# Fitting an antibody to leucyl/phenylalanyl-tRNA–protein transferase

How do you cover a surface that is greasy in one place, acidic in another and basic in a third? That is the problem posed by this site on bacterial leucyl/phenylalanyl-tRNA–protein transferase, and our binder is an antibody Fv. Every structure and effect here comes from computation, and none has been checked by experiment.

The target sequence: MSVTPELLMQAYAAGVFPMAEHRDDPEIFWVDPRRRGIIPMSGLHISRSFAKRLKRDDYSVTMDQAFEAVIDACAQRRETWINQEIRTLFVELHRRGQAHSLEVWMEGELAGGIYGLSVGAAFCGESMFSRRRDGSKIALAWLMDVLRRAGVVLFDTQFLTDHLASMGGVEISRAAYRARLAEAVQGSADIAGTPLARSGQEVVQRSTQTS

The starting antibody: VH: QVQLQESGPGLVAPSQSLSITCTVSGFLLRLSEINWVRQPPGKGLEWLGMINYKGEKEYNSALKSRLSISKDNSKSQVFLKMNSLHTDDTARYYCARSYPGFMDYWGQGTTVTVSS VL: DIVLTQSPASLSASVGETVTITCRASGNVGIYLAWYQQKQGKSPQLLVYYASTLADGVPSRFSGSGSGTQYSLKINSLQPDDFGSYYCQHTYTLVTFGGGTKLEIK

A model of the two together, with the target as the first chain:
Amino acid sequence: MSVTPELLMQAYAAGVFPMAEHRDDPEIFWVDPRRRGIIPMSGLHISRSFAKRLKRDDYSVTMDQAFEAVIDACAQRRETWINQEIRTLFVELHRRGQAHSLEVWMEGELAGGIYGLSVGAAFCGESMFSRRRDGSKIALAWLMDVLRRAGVVLFDTQFLTDHLASMGGVEISRAAYRARLAEAVQGSADIAGTPLARSGQEVVQRSTQTS
Amino acid sequence: QVQLQESGPGLVAPSQSLSITCTVSGFLLRLSEINWVRQPPGKGLEWLGMINYKGEKEYNSALKSRLSISKDNSKSQVFLKMNSLHTDDTARYYCARSYPGFMDYWGQGTTVTVSS
Amino acid sequence: DIVLTQSPASLSASVGETVTITCRASGNVGIYLAWYQQKQGKSPQLLVYYASTLADGVPSRFSGSGSGTQYSLKINSLQPDDFGSYYCQHTYTLVTFGGGTKLEIK
Repeated sequence: MSVTPELLMQAYAAGVFPMAEHRDDPEIFWVDPRRRGIIPMSGLHISRSFAKRLKRDDYSVTMDQAFEAVIDACAQRRETWINQEIRTLFVELHRRGQAHSLEVWMEGELAGGIYGLSVGAAFCGESMFSRRRDGSKIALAWLMDVLRRAGVVLFDTQFLTDHLASMGGVEISRAAYRARLAEAVQGSADIAGTPLARSGQEVVQRSTQTS
Repeated sequence: QVQLQESGPGLVAPSQSLSITCTVSGFLLRLSEINWVRQPPGKGLEWLGMINYKGEKEYNSALKSRLSISKDNSKSQVFLKMNSLHTDDTARYYCARSYPGFMDYWGQGTTVTVSS
Repeated sequence: DIVLTQSPASLSASVGETVTITCRASGNVGIYLAWYQQKQGKSPQLLVYYASTLADGVPSRFSGSGSGTQYSLKINSLQPDDFGSYYCQHTYTLVTFGGGTKLEIK
């Protein structure tokens, strides 16, 4: 069975996603976890110290400017599930406007990023990386801000990590996830047509669950 | 090239246990989800349970107390055990690979008759 | 537990006709619905998954449709090789099959 961009979109709409055991392994297996990580769109937790970090003007943020660099940086992680076939599929989905990346730049260099897939009004956050301190946290905070304003109602993280839990991620049952996903995929989000925040101050101000 | 083949005892006495082996080839069992399904003569399909790539298991709620599913990834084998057999456990037993959400490849099935 | 009710339980049709088999779920199963064909004496074969996507190698005269609690399998231009039993299945909760529809060609 060949894996096409169309099959991948159908699988994500069903709550199923692909993984490879190793970056060099050509085989893909499909995952439908019993417990699903999400970040509630009502609340990314931004601590006082992180809010202060977000308000500094020593970084810049872009959207969809370096998708390949972002996915490749994520694939450099030790426990990556991204093989060449998965990478190729996501680069094509990005070309079609379904996959997006958010880039954090410090001193002219790519300091962190996150990429994911848009399925109706759901967004599946696939992976993130950090090259400089707080790079991935900044990326996630700015991404959540634009996604909420774009009309995203469900943010999928596949799994919950301690890092994501500290920022407001939660784990829900597969049944609960499927119910929310079914509703979200009937909607739409305009990620490409929604401008990024003008500053980290705007991100903090709109994060109603900070402080 | 994907193949699943069931091997079972054929005839088993009531109150005894049933053991069926599913041997797979053409794919990696360790990355796969395998289901067990049975079909009594002249009747429909009944799902019994599954084992996924992590070794997590799910069972038909009505049969759960009598069922056990396990696997040996190195031998490419999945095992079904059913205890306390009744004559109405007579059926053709299948193993099937699932692509999550549907069963894309099925074995030929093996008939088990529970009779004195 | 979500129960699937298929209708009709049996059906006779001539070669070249179009037939529709229905599957009604007692609760919303979304896209988690599949259809299988079982020819006499053979193992089931996947026809449709995710409610409407044809499995590899399945002729385009088969089509699945529906959402929520109501689903259909349509077979256009019935062929002699199409007789057998048809089952719907959901995986929204634990796996459950419908009771089946026996299709006889006349």

Numbering runs sequentially along each chain, without an antibody scheme. Antibody residues are marked VH or VL; the others belong to the target.

At the outset, VH lies against the target's F29–V31 strand and reaches E21 and R34, while VL meets the helices bearing A14 and R178. We compare each variant with the current lead, initially this starting design.

## 1. VH Y53M and VH Y99W

These mutations, in CDR-H2 and CDR-H3, are predicted to destabilize the complex severely. The tyrosines originally cover opposite sides of a short stretch, VH Y53 touching F29 and V31, and VH Y99 touching W30 and M1. The variant cannot be placed reliably, so we have no new contacts to read, and cannot blame either mutation alone.

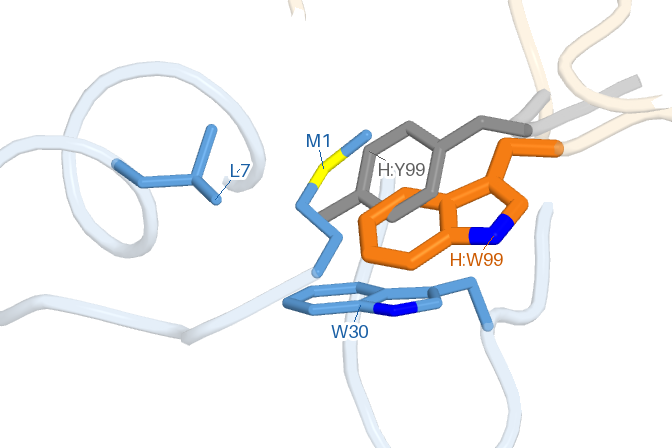
VH Y99W near target M1, L7 and W30, with the old side chain gray, the new one orange and target residues blue. Only one of the repeated predictions is pictured each time, with dashes for its possible hydrogen bonds; the discussion ignores those that don't recur across predictions.

## 2. VL Y32W

With tryptophan at this CDR-L1 position, predicted affinity is far lower. Tyrosine lies against A14 and R178 and hydrogen-bonds to the A14 backbone. Tryptophan keeps both neighbors and reaches V16, but the hydrogen bond goes, and VL Y50 loses A11. Perhaps the larger ring crowds the site.

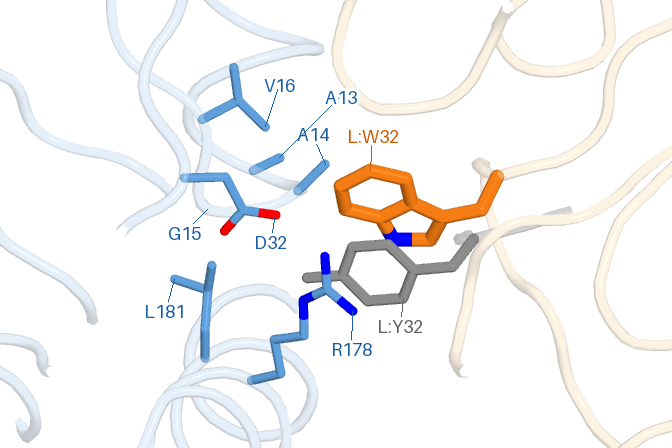
VL Y32W with target A14, V16 and R178.

## 3. VH G101L and VL T53S

This pair is predicted to strengthen binding, and becomes the current lead. In CDR-H3, glycine has no lasting contact, whereas leucine meets V16. In CDR-L2, serine preserves threonine's hydrogen bond to Q10. VH K57 also gains a backbone hydrogen bond to R34. Burying nonpolar surface against valine is a plausible explanation, though the mutations are not tested separately.

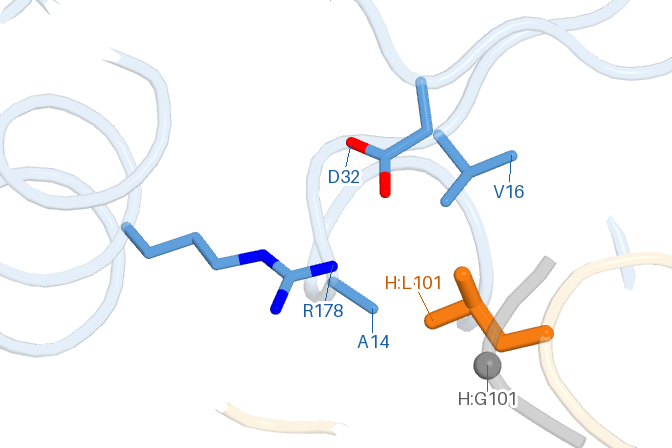
VH G101L with target A14, V16, D32 and R178.

## 4. VH P100D

Aspartate in this CDR-H3 position is predicted to weaken binding drastically. Proline rests against V16 and W30; with aspartate, no dependable arrangement of the complex emerges. A carboxylate is costly to strip of water, and these nonpolar neighbors probably offer little in return.

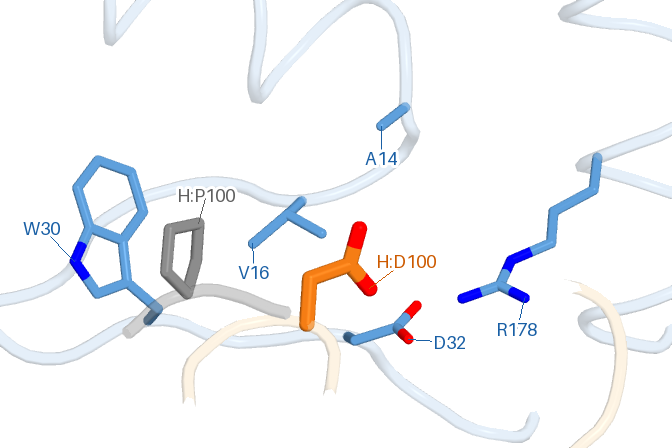
VH P100D, laid onto the earlier design's pose, with target V16, W30 and D32.

## 5. VH Y99L and VL Y32H

Predicted affinity is about the same, so we keep the current lead. VH 99 trades tyrosine's contact with W30 for leucine's with M1. VL H32 reproduces the tyrosine's interactions, including the hydrogen bond to A14, suggesting that a smaller polar ring can serve. Elsewhere, VL gains contacts with L7, Q10 and R178, while VH L28 loses E27.

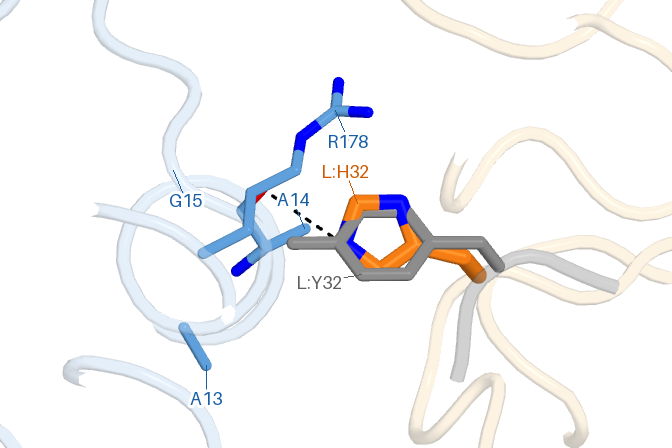
VL Y32H with target A13, A14, G15 and R178.

## 6. VH E56Q and VL Y32V

Together, these are predicted to weaken binding. In CDR-H2, glutamine still touches R34 but lacks the charge for glutamate's salt bridge. VL V32 keeps A14 as a neighbor while losing the hydrogen bond and R178. Either loss could matter, and new contacts from VL Y50 and VL Y92 evidently do not compensate.

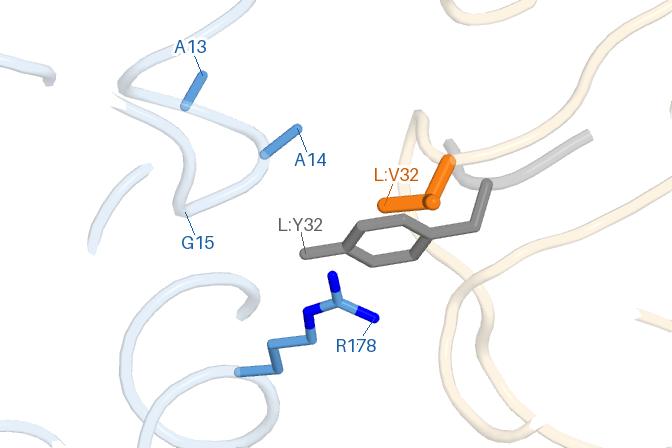
VL Y32V with target A13, A14, G15 and R178.

## 7. VH L31P and VL Y32F

Here predicted affinity is much lower. In CDR-H1, proline retains leucine's contact with F29 but loses E21, and may constrain the loop. VL F32 still meets A14 and R178, without a hydroxyl for the hydrogen bond. CDR-H2 also loses contacts with R34, so we cannot localize the damage.

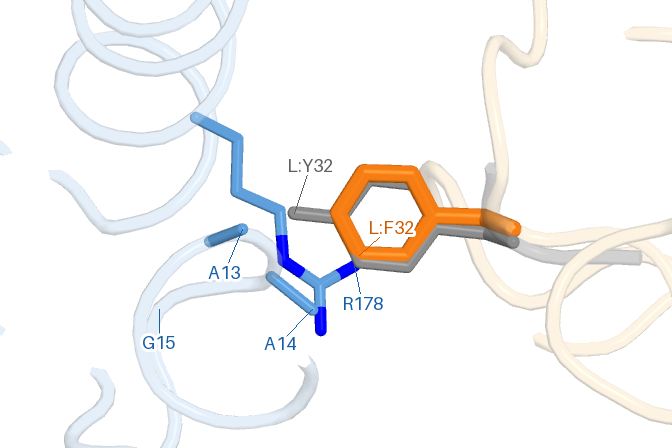
VL Y32F with target A13, A14, G15 and R178.

## 8. VH L28R and VL G30H

These mutations are predicted to stabilize the complex, and we carry both forward. In CDR-H1, leucine merely leans on E27. Arginine keeps that contact, adds a backbone hydrogen bond to it, and forms salt bridges with E21, D25 and E27. In CDR-L1, histidine reaches A182 where glycine had no regular partner, and VL Y92 regains contact with R178. Matching a positive charge to the acidic loop looks important, but histidine may share the credit.

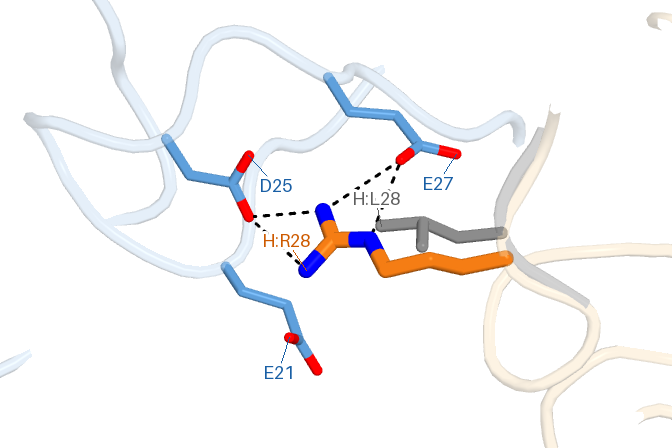
VH L28R with target E21, D25 and E27.

## 9. VL A55L

This CDR-L2 mutation leaves predicted binding essentially unchanged, and is not retained. Leucine reaches M1, which alanine does not. However, VL L46 and VH D104 lose their interactions with M1, and VH R28 loses its backbone hydrogen bond to E27. The gain and losses appear to cancel.

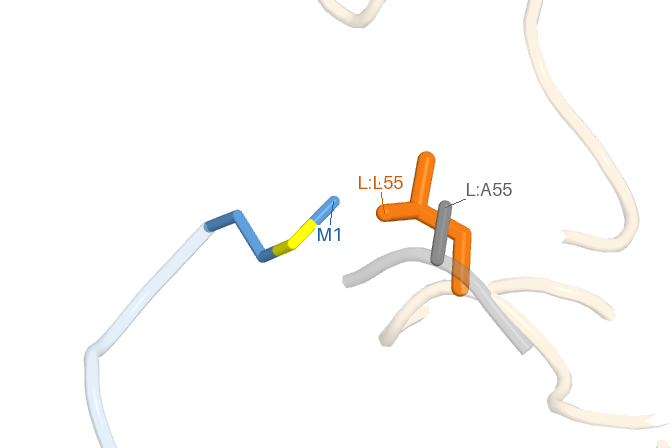
VL A55L beside target M1.

## 10. VH L31G and VH Y53F

This combination is predicted to destabilize the complex greatly. In the current lead, VH L31 spans E21, E27 and F29; glycine only grazes F29 and W30. VH F53 retains the tyrosine's contacts with F29 and V31. Removing leucine's bulk is the likelier cause, although the missing hydroxyl may contribute.

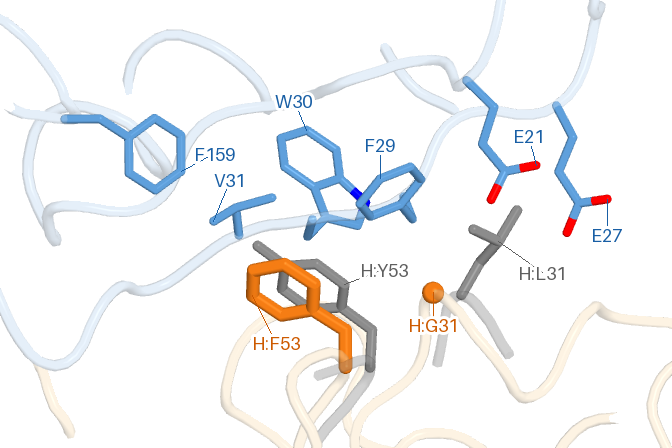
VH L31G and VH Y53F with target E21, E27, F29, W30 and V31.

## 11. VH L31R and VH L101D

Predicted affinity is lower with these charged replacements. VH R31 keeps F29 and forms a salt bridge with E21, but gives up E27. VH D101 loses leucine's contact with V16 and sits near the likewise negative D32. That repulsion and lost nonpolar contact may outweigh the new salt bridge.

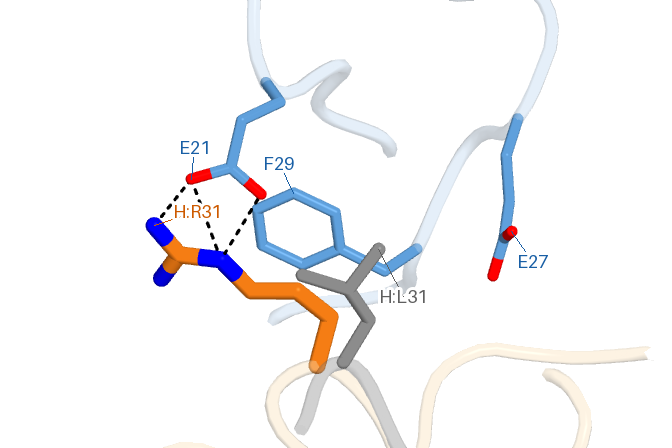
VH L31R with target E21, E27 and F29.

## 12. VH F27W and VL Y32N

We see little change in predicted affinity, and the current lead stands. Either ring at VH 27, in CDR-H1, only brushes E27. VL N32 loses the hydrogen bond and R178 and scarcely reaches A14, while VL I31 loses A13 and A14. New contacts with L7 from VH P100 and VL Y50 might compensate, but the contacts do not really explain this tolerance. The hydrogen bond to A14 seems dispensable here.

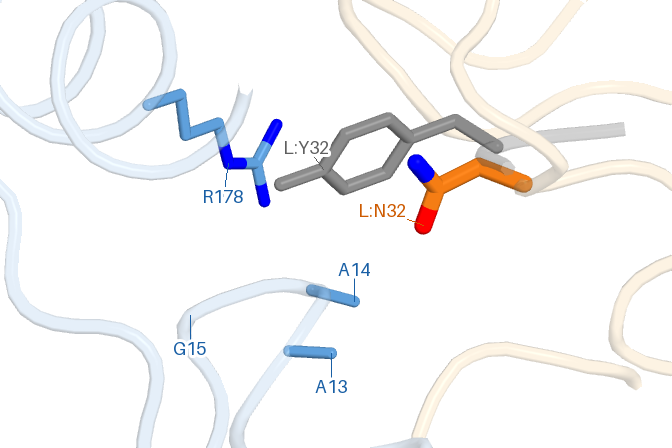
VL Y32N with target A13, A14, G15 and R178.

## 13. VH R28K and VH R30I

These CDR-H1 mutations are predicted to weaken binding. Lysine keeps the D25 salt bridge and the backbone hydrogen bond to E27, but loses the salt bridges to E21 and E27. Isoleucine gives up VH R30's salt bridge to E21 and finds no replacement. Arginine's broad guanidinium may suit clustered carboxylates better than lysine's compact tip, though this pair cannot isolate that effect.

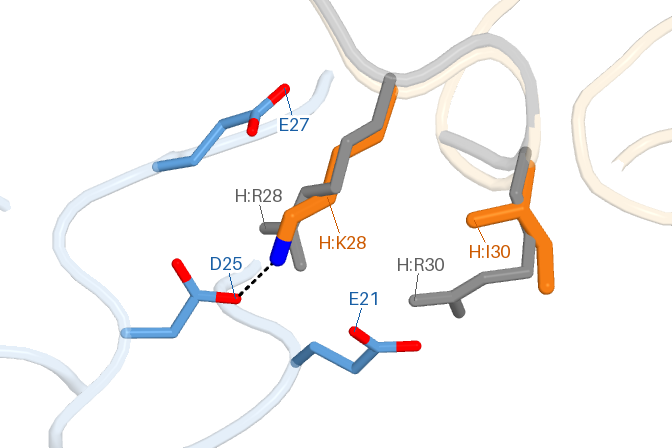
VH R28K and VH R30I with target E21, D25 and E27.

## 14. VH P100A

Alanine is predicted to strengthen binding, and this variant becomes the current lead. It keeps proline's contact with W30 and lets go of V16, while VH Y99 gains M1 and VL Y50 gains L7. A small, uncharged residue without proline's backbone constraint may let its neighbors settle more closely.

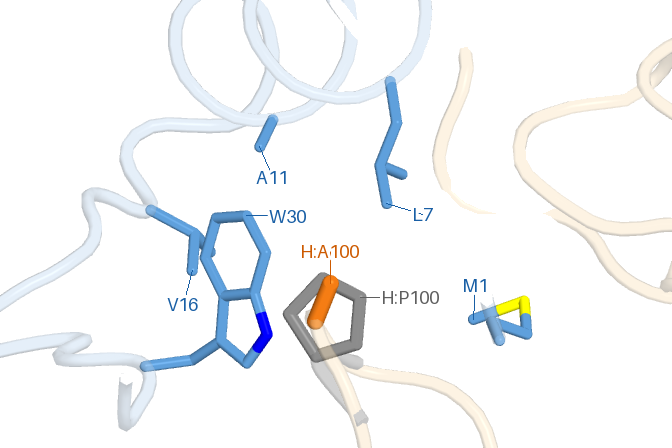
VH P100A with target M1, L7, A11, V16 and W30.

## What this target wants

The best design carries VH L28R, VH P100A, VH G101L, VL G30H and VL T53S. Its interface is modelled with confidence, and its predicted affinity is far higher than at the start.

Its sequence: VH: QVQLQESGPGLVAPSQSLSITCTVSGFRLRLSEINWVRQPPGKGLEWLGMINYKGEKEYNSALKSRLSISKDNSKSQVFLKMNSLHTDDTARYYCARSYALFMDYWGQGTTVTVSS VL: DIVLTQSPASLSASVGETVTITCRASGNVHIYLAWYQQKQGKSPQLLVYYASSLADGVPSRFSGSGSGTQYSLKINSLQPDDFGSYYCQHTYTLVTFGGGTKLEIK

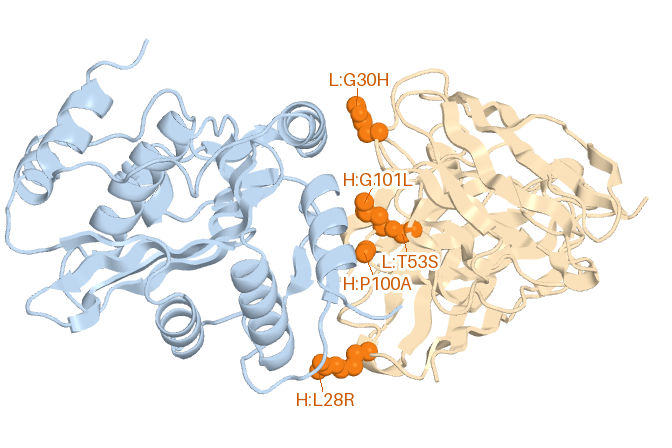
The final complex, with the target pale blue, the antibody pale orange and side chains that differ from the start as orange spheres.

So, what do the predictions favor? At the edges, complementary charge: arginines at VH 28 and VH 30 for the acidic loop, and glutamate at VH 56 for R34. Between them, they favor nonpolar contact: VH L31 and VH Y53 against F29, VH Y99 and a small VH A100 against W30, and VH L101 against V16.

On the helices, the favored design places VL Y50 along L7 to A14, a hydroxyl at VL 53 by Q10, VL H30 against A182, and the backbones of VL T91 and VL Y92 against R178. VL 32 keeps tyrosine, with polar histidine and asparagine tolerated in the pairs tried.

The predictions argue most directly against aspartate at VH 100 and tryptophan at VL 32. Less certainly, because the evidence comes from paired mutations, they discourage negative charge at VH 101, replacing VH L31, purely nonpolar residues at VL 32, and giving up the salt bridges at the edges.